Designing a minibinder against an Azospirillum type VI secretion system protein

The surface covered by the binder was a patch of β-strands on a type VI secretion system protein from Azospirillum sp., together with nearby loops and a proline-rich tail. The binder had 77 residues and met this surface with its helices. All structures here were computer models, and the effects on binding were predicted from them rather than measured.

Target sequence: MTLMASITPSRSALLLFLLMTAACGSTKPPPPTRITATIAASDQINPNALGQPSPLVVRVYELKNLDQFIAADFFTLYDSDQLALAQSLVARRELSVKPGETVKVEGGASGSEATKFVGVFAAYREGQAATWRASVPIVASAVNLPLFKLDVNSVSLKEDPPPMPETGGTWWWPF

Starting binder: DEDDEDFEIFEIFLDYFSDEELEQMLKEAEAGEFGDDDESDPYAYWFRWLFRRYGGKNYKKYARALRRRVLRARRRQ

The two are predicted to dock like this:
């Protein structure tokens, strides 16, 4: 039997304190849900008819659920996304991403309390032949930093770092 | 090239952090915290996750990149 609980006193005391304050969290409002989605594009995205990389229209959706987002085909989202997503749609952002560009897409200023998922739609010239959507679940009352990669004809969730707890300040670390 | 892509993603994530947060990451990197499996400090967990995810193959390269950012930030102040 190995005693692997050799924790520094300051870190153990802080962990126990955090557990106790989490149990007493009902005395103050929960922190807002924050979302910063990174869209990172390769140099080779969305080739045109001459095989040259070209800008790609990307929509970032904040969603209450994924049902309508997953059920829609490419053309339904392309042409009629707000109607198709209906009551699941919390927020919609549209941007044009250039080859090799990295863009940060921020959630609403007051937080994203209704949001349970982020969905990304990429309007590739290849249309339904591309991998044109990706999504990620959102952790409430935390800072969510998903990274989506745009490649030649595919979008994917490249990373979903562990959400950071908000401390009511400008960052999350010990003093 | 997977190593180049990993380093690019690491650099992207460093852009999320303030100068003060980057200083804390550097402090933990220089103390060797990223080489140990320390599960007792939940709010430093994110920084350790980042370095273990991306830095483990080329720890020295990634630690140098973090150090350069911190030194550059200090000179701006």
């Amino acid at each position: 039997m190995t005693l692997m609980a050799s924790i520094t006193p300051s870190r153990s005391a802080l962990l126990l304190f955090l557990l106790m304050t989490a149990a007493c969290g009902s005395t103050k409002p929960p922190p807002p849900t924050r979302i910063t989605a990174t869209i990172a594009a390769s140099d080779q995205i969305n080739p045109n008819a001459l095989g040259q990389p070209s800008p790609l229209v990307v929509r970032v959706y904040e969603l209450k659920n994924l049902d309508q987002f997953i059920a829609a085909d490419f053309f339904t989202l392309y042409d009629s996304d707000q109607l198709a997503l209906a009551q699941s749609l919390v927020a919609r952002r549209e941007l044009s991403v250039k080859p090799g560009e990295t863009v940060k897409v921020e959630g609403g200023a007051s937080g994203s309390e209704a949001t349970k998922f982020v969905g990304v739609f990429a309007a590739y010239r290849e249309g339904q032949a591309a991998t044109w959507r990706a999504s990620v679940p959102i952790v409430a009352s935390a800072v969510n930093l998903p990274l989506f990669k745009l490649d030649v004809n595919s979008v994917s969730l490249k990373e979903d770092p562990p959400p950071m707890p908000e401390t009511g300040g400008t960052w999350w670390w010990p003093f | 090239d997977e190593d180049d892509e990993d380093f690019e993603i690491f650099e992207i994530f460093l852009d999320y952090f303030s100068d003060e947060e980057l200083e804390q990451m550097l402090k933990e990197a220089e103390a060797g915290e990223f080489g140990d499996d320390d599960e007792s400090d939940p709010y430093a967990y994110w920084f350790r996750w980042l370095f273990r995810r991306y830095g483990g193959k080329n720890y020295k390269k990634y630690a140098r990149a973090l150090r350069r950012r911190v030194l550059r930030a200090r000179r701006r102040q």

Each candidate was made from, and compared with, the best design so far, called the reference. Every substitution was in the binder, and residues of the target are marked as such.

1. The first candidate was Tyr16→Thr + Glu33→Gln + Arg53→Lys. Tyr16, in helix 1, lay against target Thr36, Lys104 and Leu145 and hydrogen-bonded to target Thr38. Glu33 sat in a loop without a regular partner, while Arg53, in helix 3, formed a salt bridge with target Glu159. In terms of predicted binding, the substitutions made the binder inferior to the reference. No reliable complex emerged. The shorter threonine and lysine may have fallen short of the old partners, but their effects could not be separated.

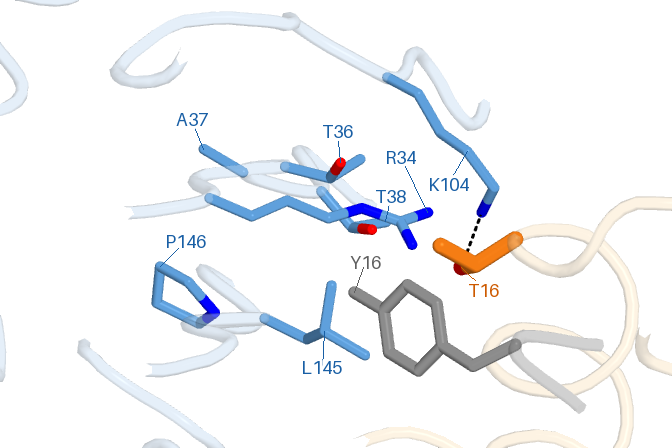
Tyr16→Thr near target Thr36, Thr38, Lys104 and Leu145, with the old side chain gray, the new one orange and target residues blue. These views use one predicted model apiece and draw its polar contacts as dashes; the description keeps to bonds found in a majority of the models.

2. Next came Tyr16→Glu + Tyr43→Phe + Trp46→Tyr. Besides Tyr16, this changed two helix 3 residues: Tyr43 rested on target Trp172, Trp173 and Pro174, and Trp46 covered target Leu145, Pro161, Pro162 and Met164 while hydrogen-bonding to the Pro162 backbone. When modeled, the set appeared to impair binding. The binder's placement became uncertain, perhaps because aromatic surface was lost at both 16 and 46.

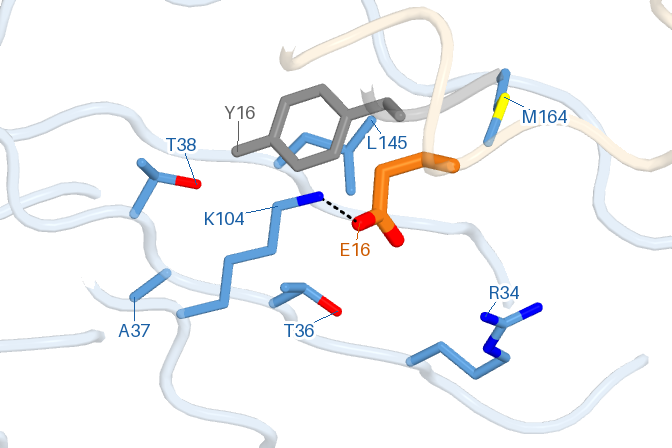
Tyr16→Glu beside target Thr36, Thr38, Lys104 and Leu145.

3. In Glu21→Gln + Tyr43→Met, both old residues touched the target's tail: Glu21, in helix 2, at Trp171, and Tyr43 at Trp172 through Pro174. The pair seemed to help predicted binding and became the reference. Gln21 had no lasting contact, Met43 settled against target Met164, and binder Ile9 picked up target Leu147. A flexible, nonpolar methionine may have suited the stretch around target Met164, although removing the charge at 21 could also have contributed.

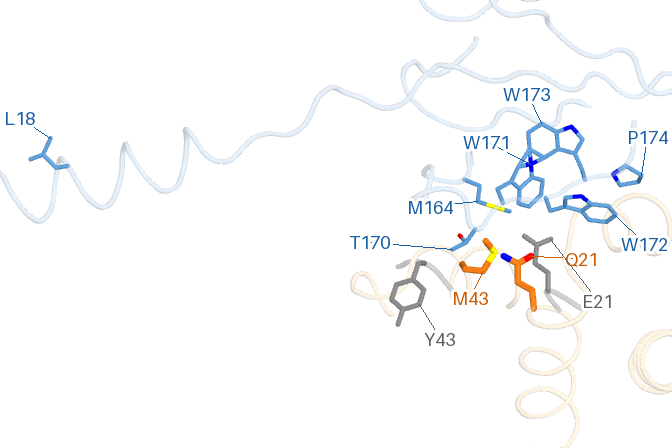
Tyr43→Met + Glu21→Gln with target Met164 and Trp171 through Pro174.

4. Ile12→Leu + Gln24→Met + Trp46→His changed one residue in each helix. Ile12 touched target Thr102 and Leu147, Gln24 had no consistent partner, and Trp46 still spanned the target's Leu145 and tail. Here the substitutions sharply lowered predicted binding. The model gave no dependable pose. Shrinking the broad tryptophan ring was one possible cause, but nothing in this candidate isolated it.

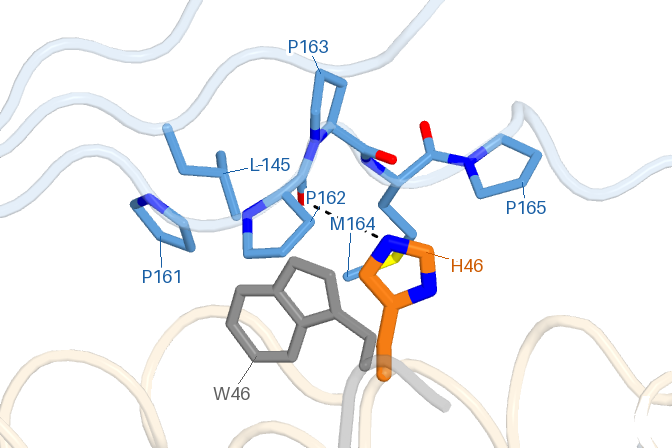
Trp46→His near target Leu145, Pro161, Pro162 and Met164.

5. Phe13→Leu + Tyr16→Asn + Phe17→Leu replaced a cluster of aromatics at the end of helix 1. Phe13 lay on target Leu147, Glu159 and Pro161; Tyr16 had its original contacts plus target Trp173; and Phe17 grazed target Met164. The variant looked like a better binder in the model and was carried forward. Leu13 only brushed the target, but Leu17 packed against target Met164. Asn16 hydrogen-bonded to target Lys104 while still touching target Leu145, and binder Asp15 gained a backbone hydrogen bond to the same lysine. Smaller side chains may have let the helix seat better, with an amide well suited to the lysine.

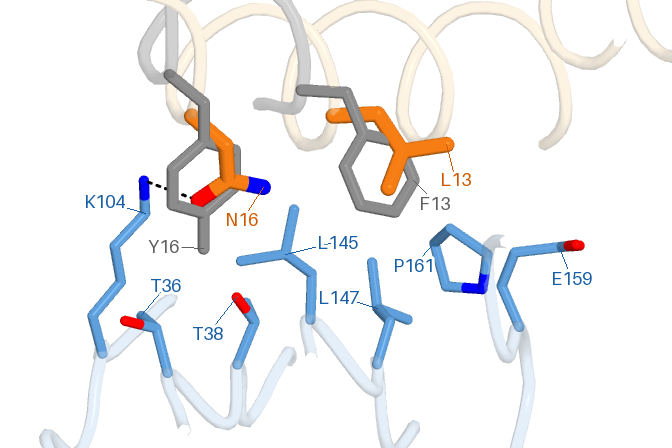
Tyr16→Asn + Phe13→Leu facing target Lys104, Leu145, Leu147, Glu159 and Pro161.

6. In Ile12→Leu + Phe51→Tyr + Gly56→Arg, only Ile12 had regular contacts, by then with target Thr38 and Leu147. For binding the target, the trio presumably made the binder superior, by prediction, and it became the reference. Leu12 sat on target Thr102 and Leu147, Tyr51 and Arg56 stayed off the interface, and the Asp15 backbone bond disappeared. Leucine may have fitted the strands better, or replacing glycine may have steadied helix 3.

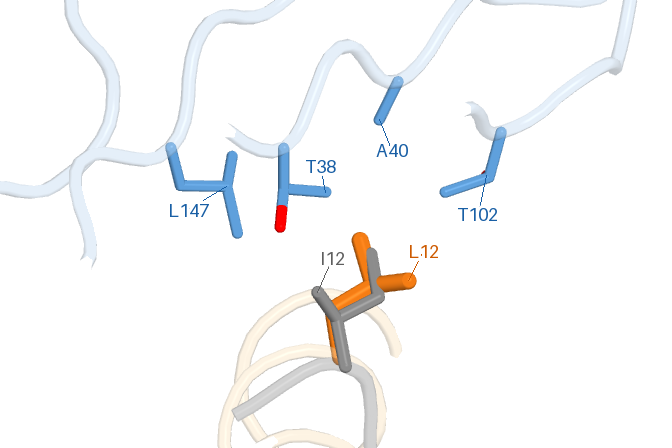
Ile12→Leu over target Thr38, Ala40, Thr102 and Leu147.

7. Leu12→Ile + Leu13→Phe + Asn16→Tyr restored three starting residues. Leu12 had been on target Thr102 and Leu147, Leu13 at the fringe of the interface, and Asn16 bonded to target Lys104. The modeled reversal appeared to impair binding severely. No convincing complex formed. Since these residues had been compatible with the starting interface, their fit probably depended on the rest of the binder.

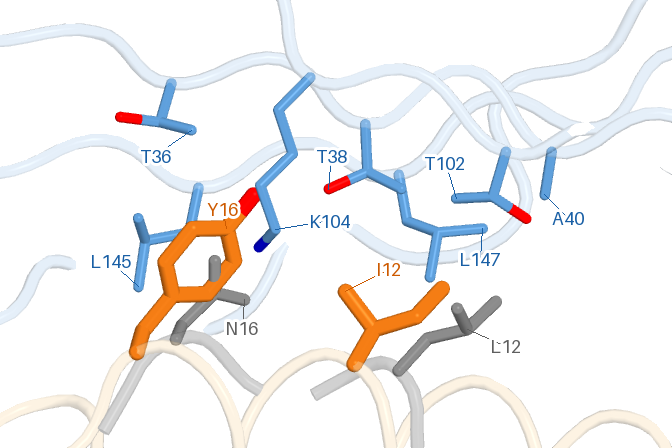
Asn16→Tyr + Leu12→Ile with target Thr38, Thr102, Lys104, Leu145 and Leu147.

8. Gly55→Met was a single substitution in helix 3, at a position with no persistent target contact. It seemed to help binding in the prediction and was kept. Met55 also stayed clear of the target, though the backbone bond from Asp15 to target Lys104 returned. Methionine favors helices much more than glycine does, so the benefit may have come from stabilizing the helix that carried Arg53 and Tyr54.

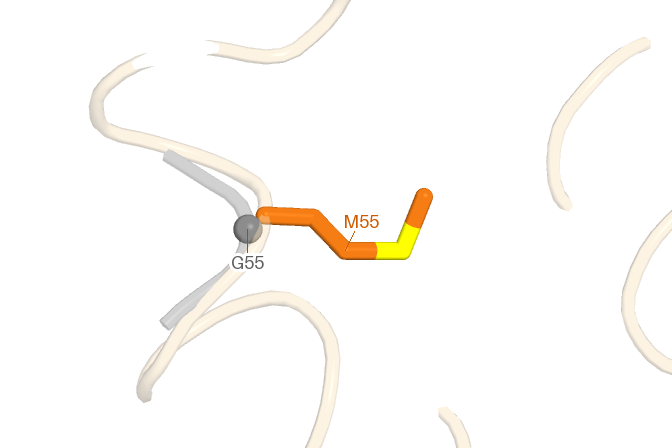
Gly55→Met, with no target residue near enough to be drawn.

9. Glu28→Lys + Gly35→Asp + Trp46→His combined two positions away from the interface, in helix 2 and a loop, with the tryptophan on target Pro161, Pro162 and Met164. Here the substitutions raised predicted binding, giving a new reference. His46 kept the hydrogen bond to the target Pro162 backbone and the contact with Met164, while Lys28 and Asp35 found no partners. Binder Ile9, Gln21 and Tyr54 gained packing on target Leu147, Met164 and Glu159, respectively. Histidine, like tryptophan, offers a ring NH, which may have been the essential feature. Its different fate in candidate 4 suggested that the surrounding residues mattered.

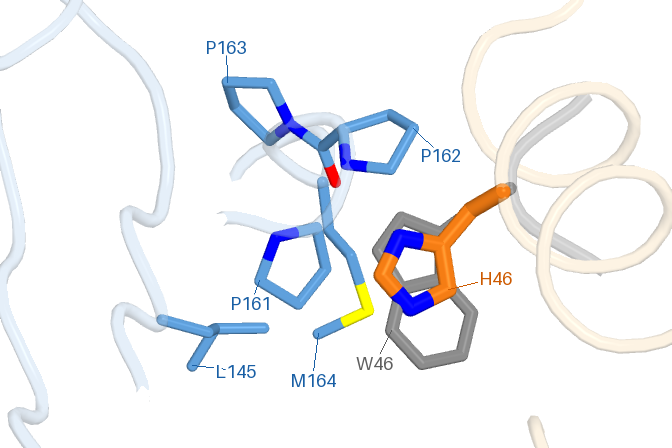
Trp46→His alongside target Pro161, Pro162 and Met164.

10. Leu12→Arg + Asn16→Phe + Pro42→Ala altered the leucine on target Thr102 and Leu147, the asparagine at target Lys104, and a proline at the start of helix 3 that touched target Pro165 and Trp173. The variant looked like a far worse binder in the model. It could not be placed with confidence. Arginine brought charge to a largely nonpolar contact and phenylalanine could not hydrogen-bond, either of which might have been costly.

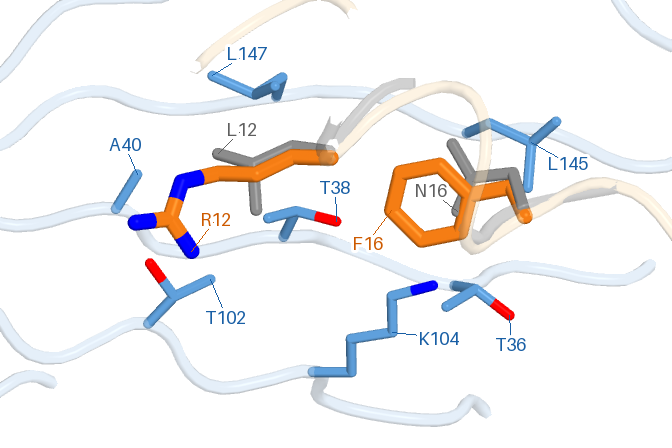
Asn16→Phe + Leu12→Arg near target Thr102, Lys104, Leu145 and Leu147.

11. In Glu5→Tyr + Pro42→Val + Trp49→His, Glu5 had formed salt bridges with target Lys149 and Lys158, Pro42 had touched the tail, and Trp49 had lain across target Glu159, Pro161 and Pro162. In terms of predicted binding, the result was greatly inferior to the reference. The pose was unresolved. Likely costs were the missing negative charge by the lysines and the smaller ring over the prolines.

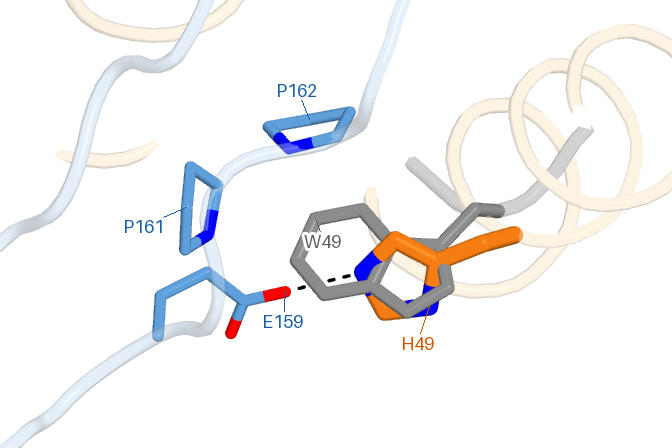
Trp49→His against target Glu159, Pro161 and Pro162.

12. Asn16→Val + Arg53→Ala replaced the partners of target Lys104 and Glu159. What was modeled appeared to impair binding heavily. No trustworthy arrangement was found, plausibly because neither new side chain could make the polar bond of its predecessor.

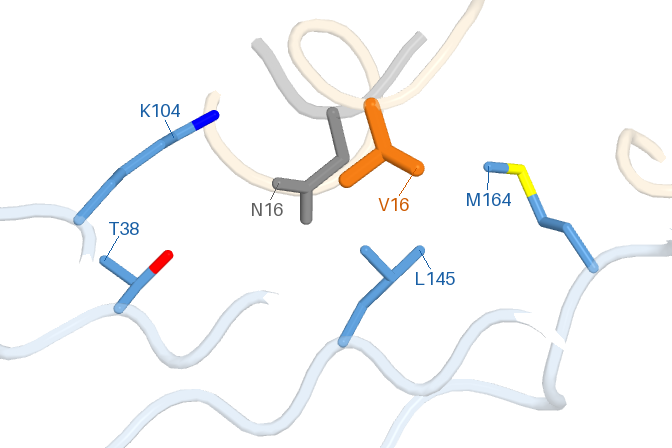
Asn16→Val near target Thr38, Lys104 and Leu145.

13. Tyr45→Leu + Arg53→Asn + Tyr54→Lys fell entirely in helix 3, where Tyr45 rested on target Pro162 and both Arg53 and Tyr54 bonded to target Glu159. The set seemed to hurt predicted binding badly. It yielded no reliable pose. Lysine's charge apparently could not make up for dismantling the arginine and tyrosine pair, though losing the ring at 45 may also have mattered.

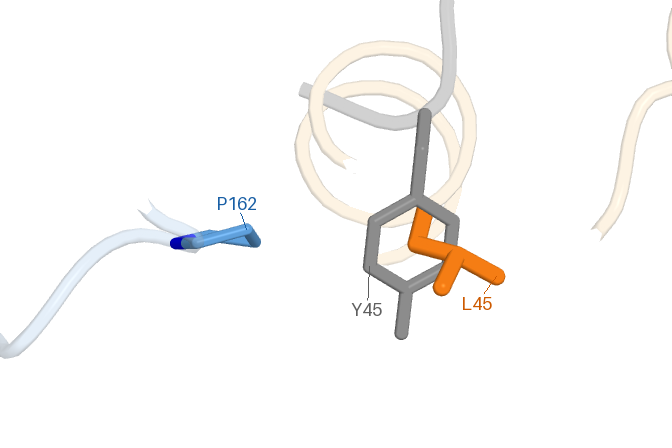
Tyr45→Leu next to target Pro162.

14. Asn16→Leu changed only the residue that hydrogen-bonded to target Lys104 and touched target Leu145. Here the substitution lowered predicted binding by a wide margin. Leu16 still lay against both residues but made no hydrogen bond, and binder Pro42 lost target Trp173. Because leucine and asparagine are similar in size, this was the clearest sign that the position needed a well-placed polar group.

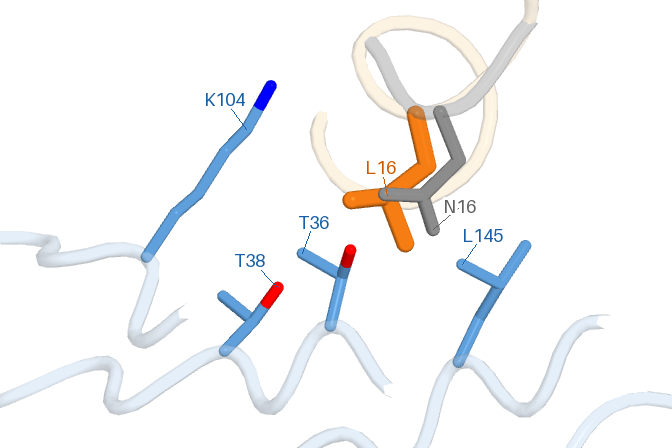
Asn16→Leu with target Thr36, Thr38, Lys104 and Leu145.

15. Ile9→Gln + Leu13→Val + Arg53→His involved the isoleucine on target Leu147 and Lys158, the leucine skimming target Leu147 and Pro161, and the arginine paired with target Glu159. The variant looked like a much poorer binder in the prediction. Its position on the target was uncertain. Glutamine probably suited the nonpolar contact poorly, and the shorter, mostly neutral histidine was unlikely to preserve the salt bridge.

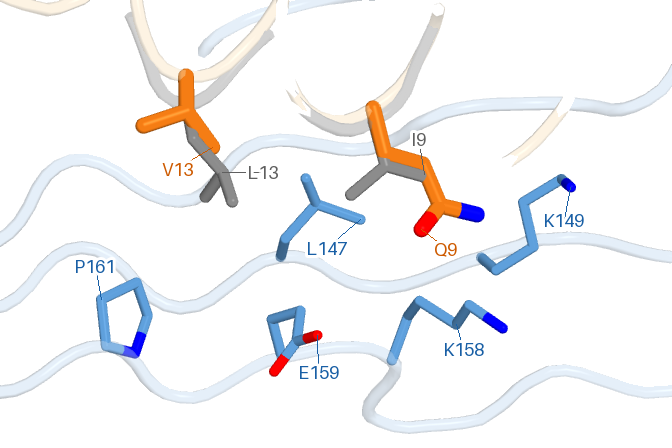
Ile9→Gln + Leu13→Val near target Leu147, Lys158, Glu159 and Pro161.

16. Pro42→Gln + Met43→Ala + Arg53→Val replaced the pair that together covered target Met164, Pro165 and Trp173, along with the partner of target Glu159. For binding the target, this presumably left the design far inferior to the reference, according to the model. No credible complex resulted. Both the tail packing and the salt bridge were at stake, so neither could be singled out.

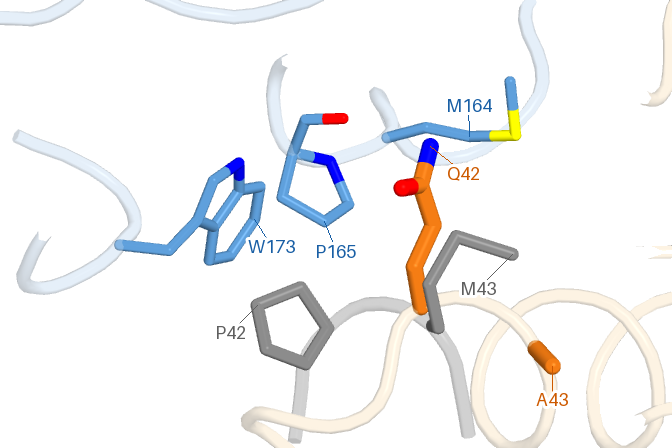
Pro42→Gln + Met43→Ala beside target Met164, Pro165 and Trp173.

17. Gln24→Met altered a helix 2 residue with no regular target contact. When modeled, it appeared to leave binding about unaffected, and the reference stayed. Met24 reached target Trp173, but binder Pro42 lost its own contact with that ring, so one interaction may simply have replaced another.

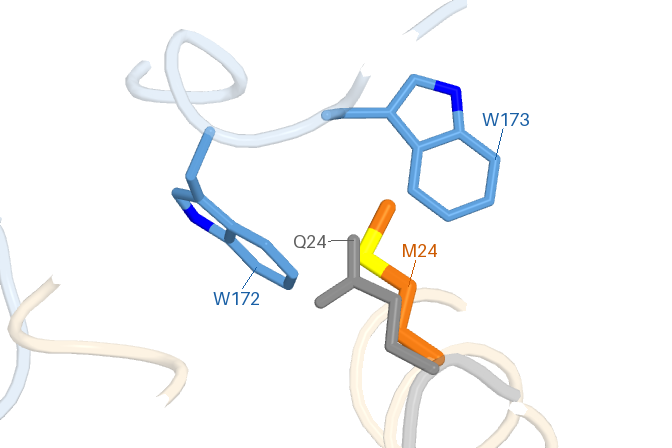
Gln24→Met near target Trp172 and Trp173.

The best design overall was candidate 9, which accumulated the substitutions from candidates 3, 5, 6, 8 and 9. It had a confidently modeled interface and was predicted to bind far better than the starting design.

Final binder: DEDDEDFEIFELLLDNLSDEQLEQMLKKAEAGEFDDDDESDPMAYHFRWLYRRYMRKNYKKYARALRRRVLRARRRQ

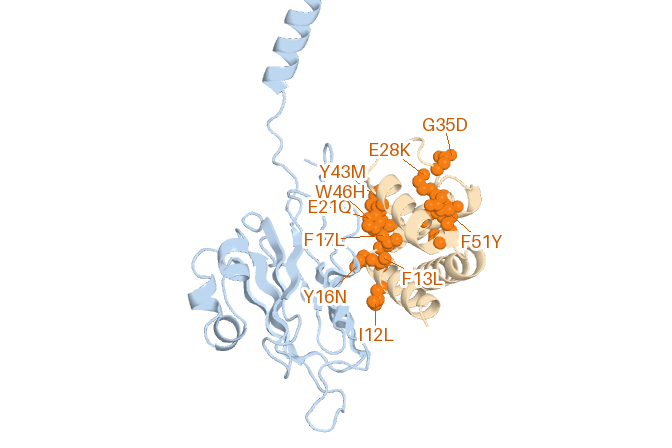
The final complex, with the target pale blue, the binder pale orange and side chains that differ from the start as orange spheres.

Along helix 1, the predictions favored an acid at 5 for target Lys149 and Lys158, aliphatic side chains at 9 and 12 over target Leu147, and asparagine at 16 to hydrogen-bond with target Lys104. Leucines at 13 and 17 were preferred, as part of a group, to the original phenylalanines. On the target's tail, the favored arrangement had Leu17, Gln21 and Met43 around target Met164, Pro42 on target Pro165, the aromatic Tyr45 and Trp49 on the target prolines, and a ring NH at 46 for the target Pro162 backbone. Arg53 and Tyr54 held target Glu159, and methionine was preferred to glycine at 55.

The predictions argued most directly against a nonpolar residue at 16. They also disfavored every candidate that replaced Arg53 or Pro42, put charge or polarity at 9 or 12, or removed Glu5 and Trp49, although those substitutions always came with others and their individual costs remained uncertain.